The target is a DUF3825 domain-containing protein from Eubacteriales.

Target sequence: MAYEKLLNEIYAAVSLKYLWKEYEPYFVKSESPDWINPNMDFGLEVSQALLPDDGQEESFIEKYLGCRKEELPSLAFDKYGERLNFYNGRFWAILPDNTVQQDYLSKAKYRFDRKLEKLNANYIHKHYNGLYLFLHPTDENDIDAGALFEYMRYTQEKKKMRFDRVFLNCVKTIYVCNYENNTIEPIVLPPNAENFLNTEAEYLRNCCDWKDGTALEMKRGDESF

Starting binder sequence: MKESLEKLKEAAEKAEKGLRDDERLLVRYVRGTLTFRIYVKDDDSDELKFVEIVKANDKLYRR

All structures and binding outcomes here are computed predictions, not measurements.

## Round 1: A loop glycine

What does Gly32→Ala do in a binder loop, where the glycine only grazes target residues including Gln48, Phe134 and His136?

The edit is predicted to stabilize the complex greatly and is carried forward. Ala32 rests against the target's Gln48 and Phe134, with a backbone hydrogen bond to Gln48. Its methyl group probably fills a small gap and may also steady the loop.

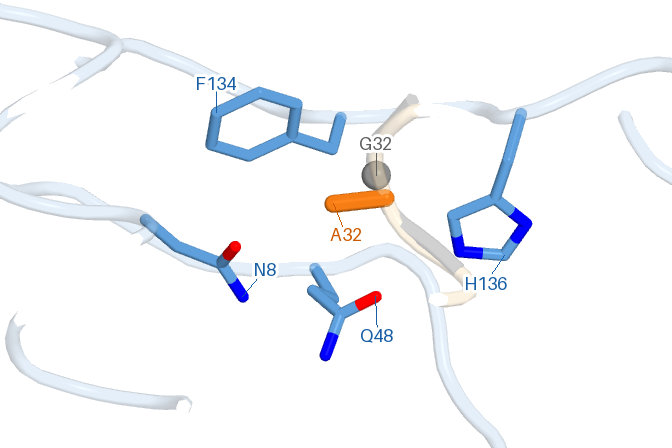
Gly32→Ala beside Asn8, Gln48, Phe134 and His136, with the old residue gray, the new side chain orange and target residues blue. Dashes in these pictures mark polar contacts in a single prediction; some don't hold up in repeat predictions, and the text doesn't count them.

## Round 2: Both ends and the first strand

The binder's Met1 touches target Pro96, Arg28 pairs with target Glu62, and Tyr61 meets target Asn98. How does Met1→Glu + Arg28→Lys + Tyr61→Phe fare?

Computed binding goes up, and all three edits join the running best. Glu1 has no lasting contact, Lys28 forms a salt bridge with target Glu4 and touches Leu65, and Phe61 lies against target Pro96 and Thr138. Either the new charge pair or the ring's packing could contribute, but neither is tested alone.

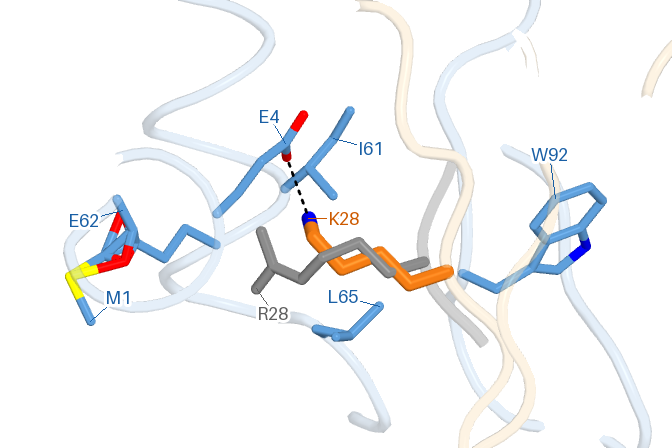
Arg28→Lys with target residues including Glu4, Glu62 and Leu65.

## Round 3: Three strand positions

What follows from Leu26→Met + Val27→Leu + Phe50→Tyr? In the binder's first strand, Leu26 skims target Gly66 and Val27 meets target Tyr87 and Trp92; in the third, Phe50 lies against target Glu202.

The variant comes out far behind in the prediction and is dropped. It has no reliable placement on the target, so contacts cannot explain why such conservative edits cost so much.

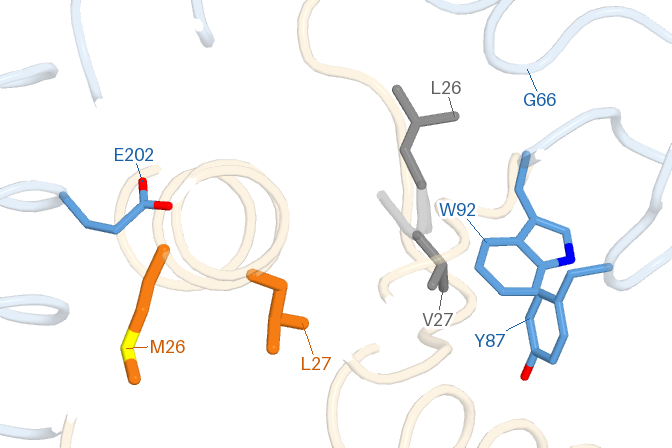
Val27→Leu and Leu26→Met, laid onto the earlier pose, with target Gly66, Tyr87, Trp92 and Glu202.

## Round 4: A valine and two arginines

The binder's strand residue Val30 touches target Glu4, loop residue Arg31 meets target Leu50, His136 and Glu58, and terminal Arg63 reaches target Asn98 and Thr99. What does Val30→Ala + Arg31→Asn + Arg63→Tyr do?

The set is expected to hurt badly and is not kept. No dependable bound arrangement emerges. Losing Arg31's salt bridge to Glu58 is a plausible cause, though the other edits may share the blame.

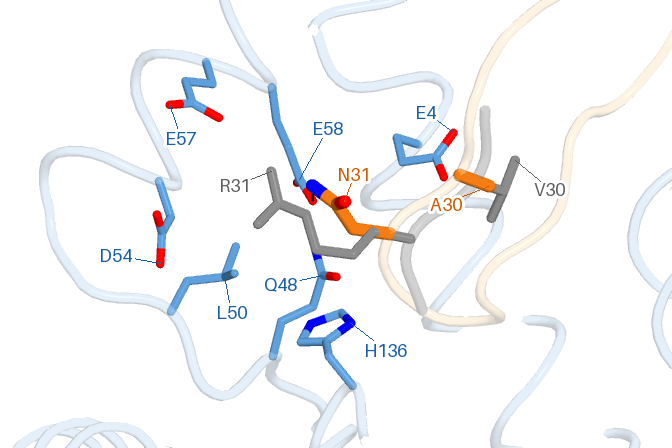
Arg31→Asn and Val30→Ala with target residues including Glu4, Leu50, Glu57, Glu58 and His136.

## Round 5: Helix, strand and loop

How does Glu13→Gln + Phe36→Asn + Asp58→Leu compare? The binder's helical Glu13 and loop Asp58 only brush target Tyr87 and Thr138, respectively, while second-strand Phe36 sits against target Trp92.

Computed binding drops sharply, and the running best stands. The variant's position is uncertain. Replacing an aromatic ring with a small polar amide may remove packing that supports both the interface and the binder's fold.

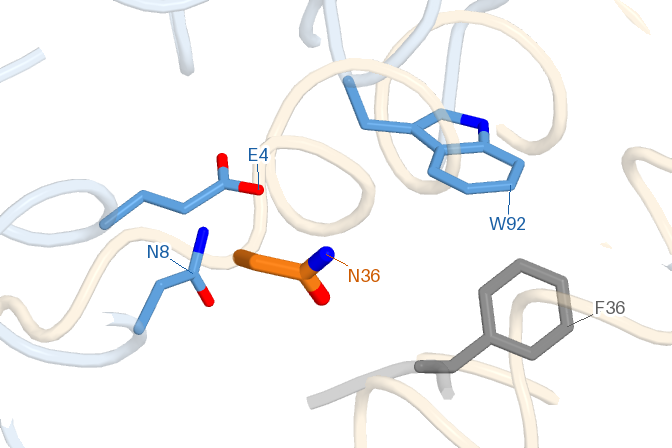
Phe36→Asn, laid onto the earlier pose, with target Glu4, Asn8 and Trp92.

## Round 6: Positions 9, 27 and 60

The binder's helical Lys9 has no steady partner, strand residue Val27 contacts target Tyr87 and Trp92, and loop residue Leu60 grazes target Asn98. What comes of Lys9→Tyr + Val27→Ile + Leu60→Val?

This design comes out ahead in the prediction and becomes the running best. Tyr9 nestles against the target's Tyr87 and Trp92 and hydrogen-bonds to Trp92. Ile27 keeps both aromatic partners, while Val60 has no regular contact. Fuller coverage of those rings likely helps, although no edit is isolated.

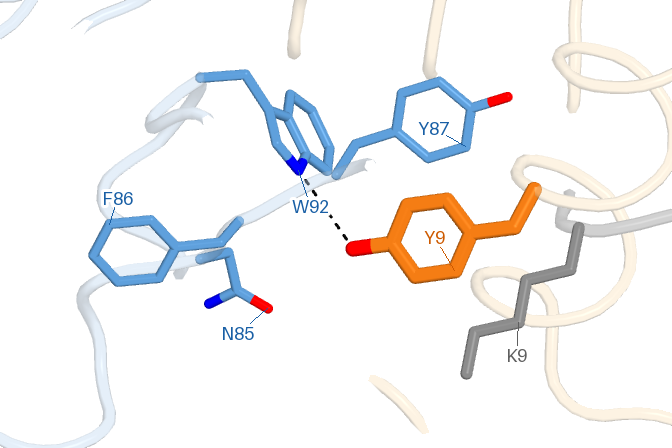
Lys9→Tyr with target Asn85, Phe86, Tyr87 and Trp92.

## Round 7: Two leucines and an alanine

What happens with Leu8→Lys + Ala12→Val + Leu48→Arg? On the binder's helix, Leu8 touches target Trp92 and Ala12 touches target Tyr87; in a loop, Leu48 meets target Tyr3.

The edits are predicted to destabilize the complex severely and are discarded. Arg48 keeps Tyr3 and adds a salt bridge to target Glu62, but Lys8 and Val12 lose their contacts, and neighboring helix residues lose hydrogen bonds. Added charge and bulk probably unseat the helix from the aromatic patch.

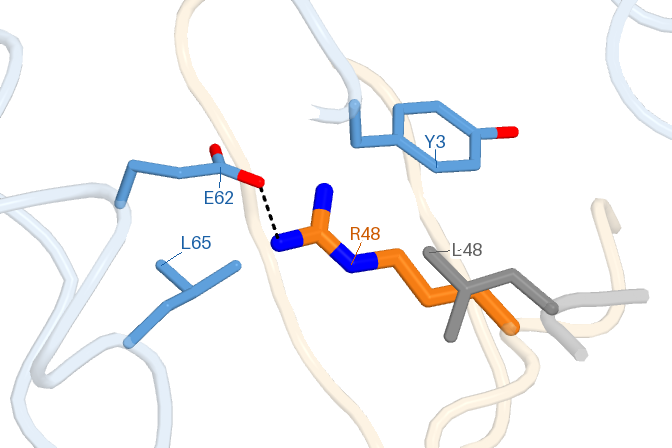
Leu48→Arg with target Tyr3, Glu62 and Leu65.

## Round 8: Positions 25, 43 and 49

The binder's strand residue Leu25 just reaches target Tyr87, while loop Asp43 and third-strand Lys49 have no steady partners. How does Leu25→Ile + Asp43→Glu + Lys49→Asn fare?

Computed binding is about level, so the edits are not adopted. Ile25 still only skims Tyr87 and the other two remain unengaged, which probably explains the tolerance.

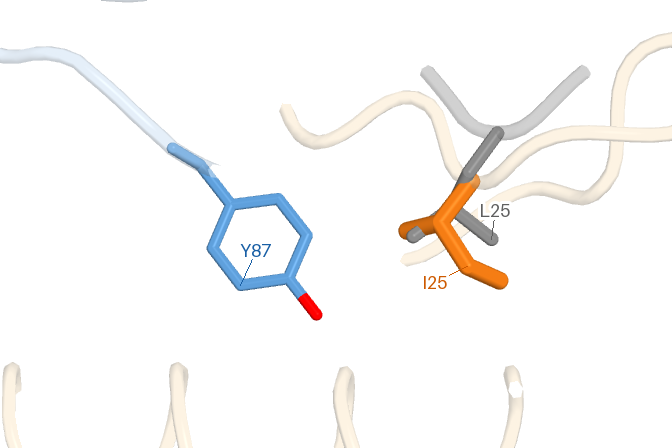
Leu25→Ile beside target Tyr87.

## Round 9: Along the first strand

What does Arg24→Ile + Leu25→Ile + Lys28→Arg change? In the running best, Arg24 has no settled contact, Leu25 brushes target Tyr87, and Lys28 now only grazes target Trp92.

The prediction is roughly a tie, and the running best stays. Ile24 meets target Arg90, Ile25 leans on Tyr87, and Arg28 pairs with target Glu62. Packing lost elsewhere, including between binder Leu5 and target Leu95, may offset these gains.

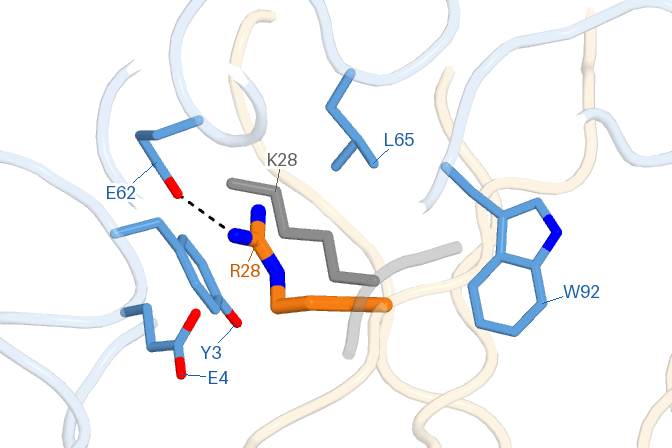
Lys28→Arg with target residues including Glu4, Glu62 and Trp92.

## Round 10: Position 20

The binder's Arg20 lies in a loop without a regular target contact. What is the effect of Arg20→Lys?

Predicted stability hardly moves, and the edit is left out. Lys20 also finds no partner, and keeping the positive charge presumably disturbs little.

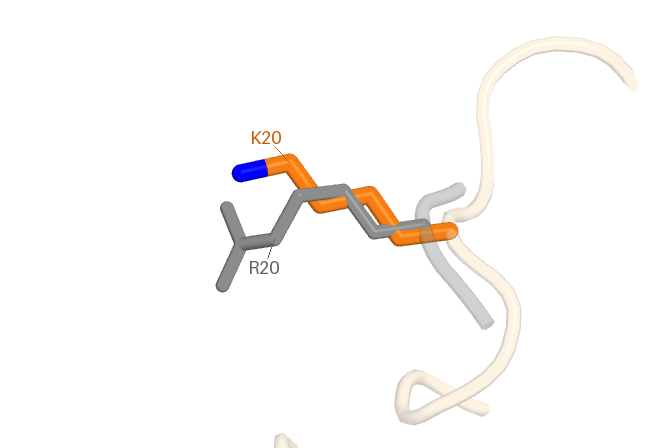
Arg20→Lys, with no target residue near enough to draw.

## Round 11: Positions 16, 31 and 32

The binder's helical Glu16 hydrogen-bonds to target Tyr87 and Asn88. In the loop, Arg31 pairs with target Glu57 and Glu58, and Ala32 touches target Gln48 and Phe134. What about Glu16→Ile + Arg31→Ile + Ala32→Ser?

Computed binding falls steeply, and none is kept. No trustworthy placement is found. Isoleucine's side chain can supply neither the hydrogen bonds nor the salt bridges, and serine may suit Phe134 less well, but their effects cannot be separated.

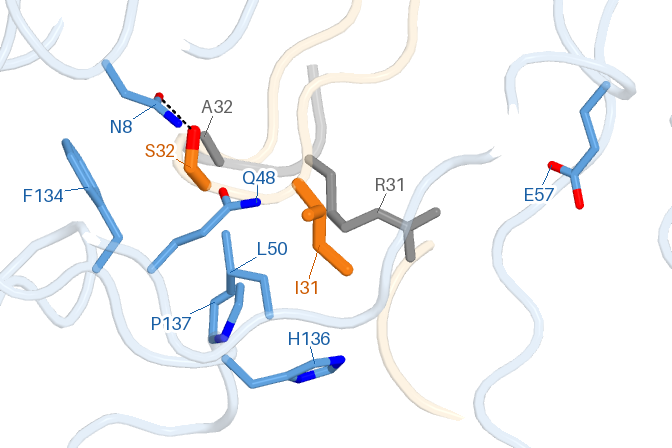
Arg31→Ile and Ala32→Ser with target residues including Gln48, Glu57, Phe134 and His136.

## Round 12: Two leucines and a threonine

How does Leu5→Gln + Thr33→Asp + Leu48→Arg compare? The binder's helical Leu5 contacts target Trp92 and Leu95; in its loops, Thr33 meets target Tyr11 and Asn198, and Leu48 meets target Tyr3.

The variant lands far behind in the prediction and is set aside. The binder shifts, and Gln5 makes no lasting contact. Asp33 hydrogen-bonds to Asn198 but sits near the like charge of target Glu194. Lost packing and repulsion may outweigh Arg48's new salt bridges to target Glu4 and Glu62, though Arg48 itself is never tested alone.

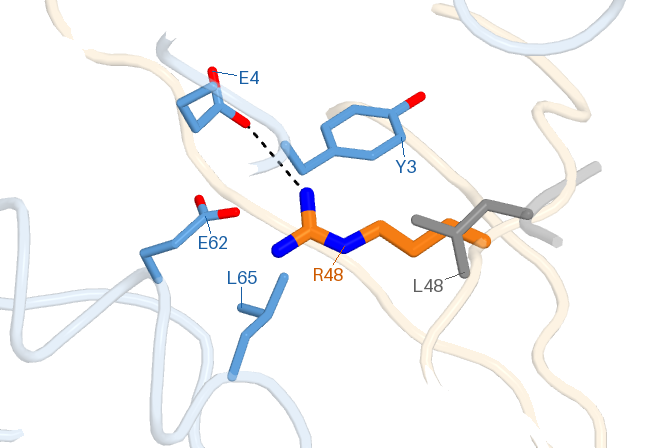
Leu48→Arg with target Tyr3, Glu4, Glu62 and Leu65.

## Round 13: Position 62

Near the binder's end, Arg62 makes only glancing contact with target Asn98. What does Arg62→Val do?

This single edit is predicted to destabilize the complex greatly, so arginine stays. The variant cannot be placed with confidence, and the faint original contact does not explain the loss.

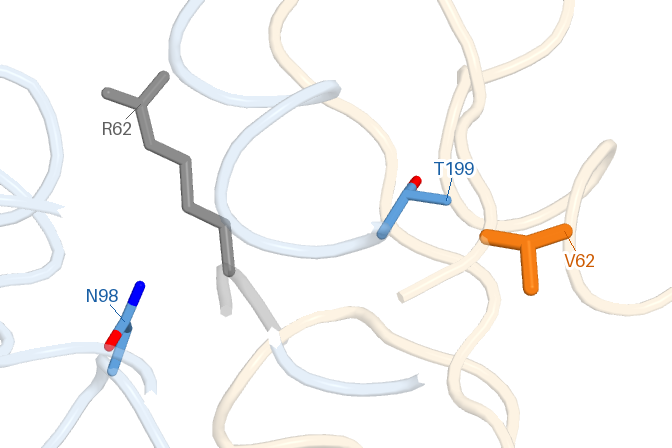
Arg62→Val, laid onto the earlier pose, with target Asn98 and Thr199.

## Round 14: A strand valine

What comes of Val30→Ile, where the binder's first strand rests against target Glu4?

Computed binding is essentially unchanged, and valine remains. Ile30 keeps Glu4 and also reaches target Leu7, suggesting room for an extra carbon but little reward for it.

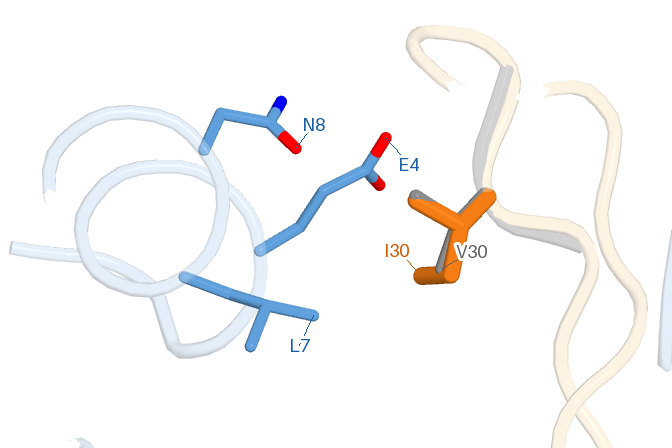
Val30→Ile with target Glu4, Leu7 and Asn8.

## Round 15: A loop lysine

The binder's Lys59 has no steady partner on the target. How does Lys59→Ser fare?

It is expected neither to help nor to hurt appreciably, and is not carried forward. Ser59 is equally unengaged, so this charge seems dispensable.

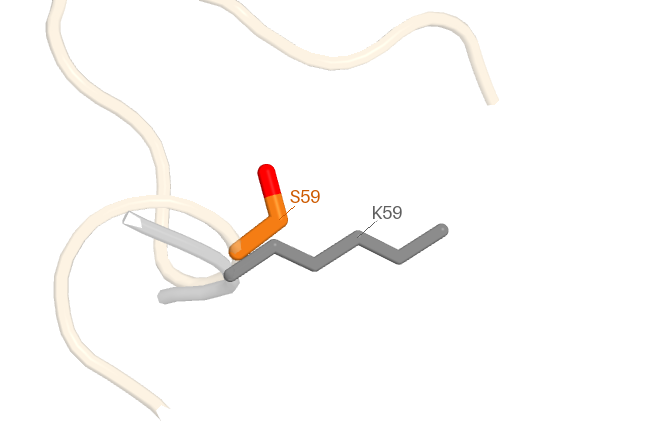
Lys59→Ser, with no target residue close enough to show.

## Round 16: Positions 9, 27 and 37

The binder's Tyr9 and Ile27 both lie against target Tyr87 and Trp92, while second-strand Arg37 hydrogen-bonds to target Asn198 and pairs with Glu202. What follows from Tyr9→Trp + Ile27→Trp + Arg37→Glu?

The combination is expected to hurt severely and is rejected. No reliable complex emerges. Two tryptophans may crowd the aromatic patch, and Glu37 may repel target Glu202.

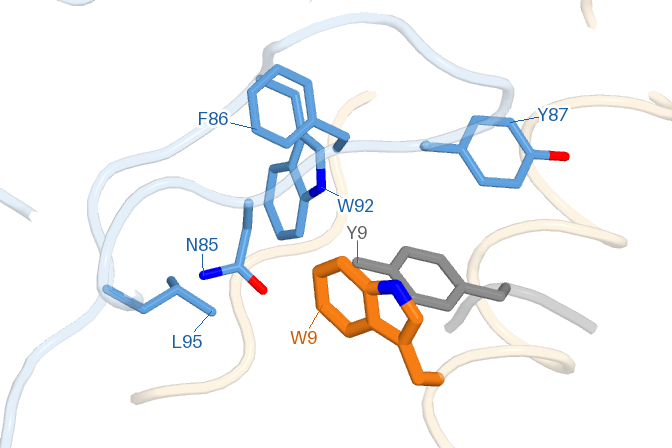
Tyr9→Trp, laid onto the earlier pose, with target residues including Tyr87, Trp92 and Leu95.

## What the predictions favor

The overall best is the design from round 6, far ahead of the start in computed binding and with a confidently modelled interface. It carries Met1→Glu + Lys9→Tyr + Val27→Ile + Arg28→Lys + Gly32→Ala + Leu60→Val + Tyr61→Phe.

Final binder sequence: EKESLEKLYEAAEKAEKGLRDDERLLIKYVRATLTFRIYVKDDDSDELKFVEIVKANDKVFRR

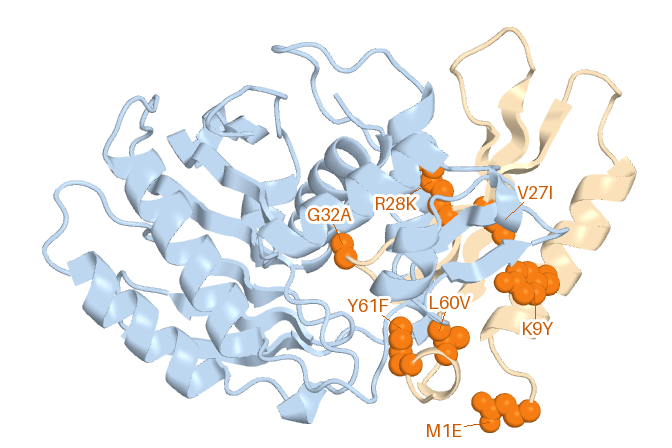
The whole final complex, with the target pale blue, the binder pale orange and side chains that differ from the start as orange spheres.

The predictions favor a fitted, largely nonpolar surface over the target's Tyr87 and Trp92. The binder supplies it with Leu5, Leu8, Tyr9, a small Ala12, Ile27 and Phe36, edged by hydrogen bonds from Glu16. Against target Gln48 and Phe134, they favor alanine over glycine at binder position 32, the only gain traced to a single edit. Positive side chains appear to suit the acidic patches, with binder Arg31 facing target Glu57 and Glu58, and binder Arg37 facing target Glu202. Binder Arg62 is also worth keeping, for reasons the contacts leave unclear.

The predictions argue against polar or oversized replacements on the binder's nonpolar face, removal of its Arg31, and acidic residues near target Glu194 or Glu202, although these warnings all come from combined edits. An extra salt bridge or packing contact need not raise computed binding, especially when established contacts are lost along the way.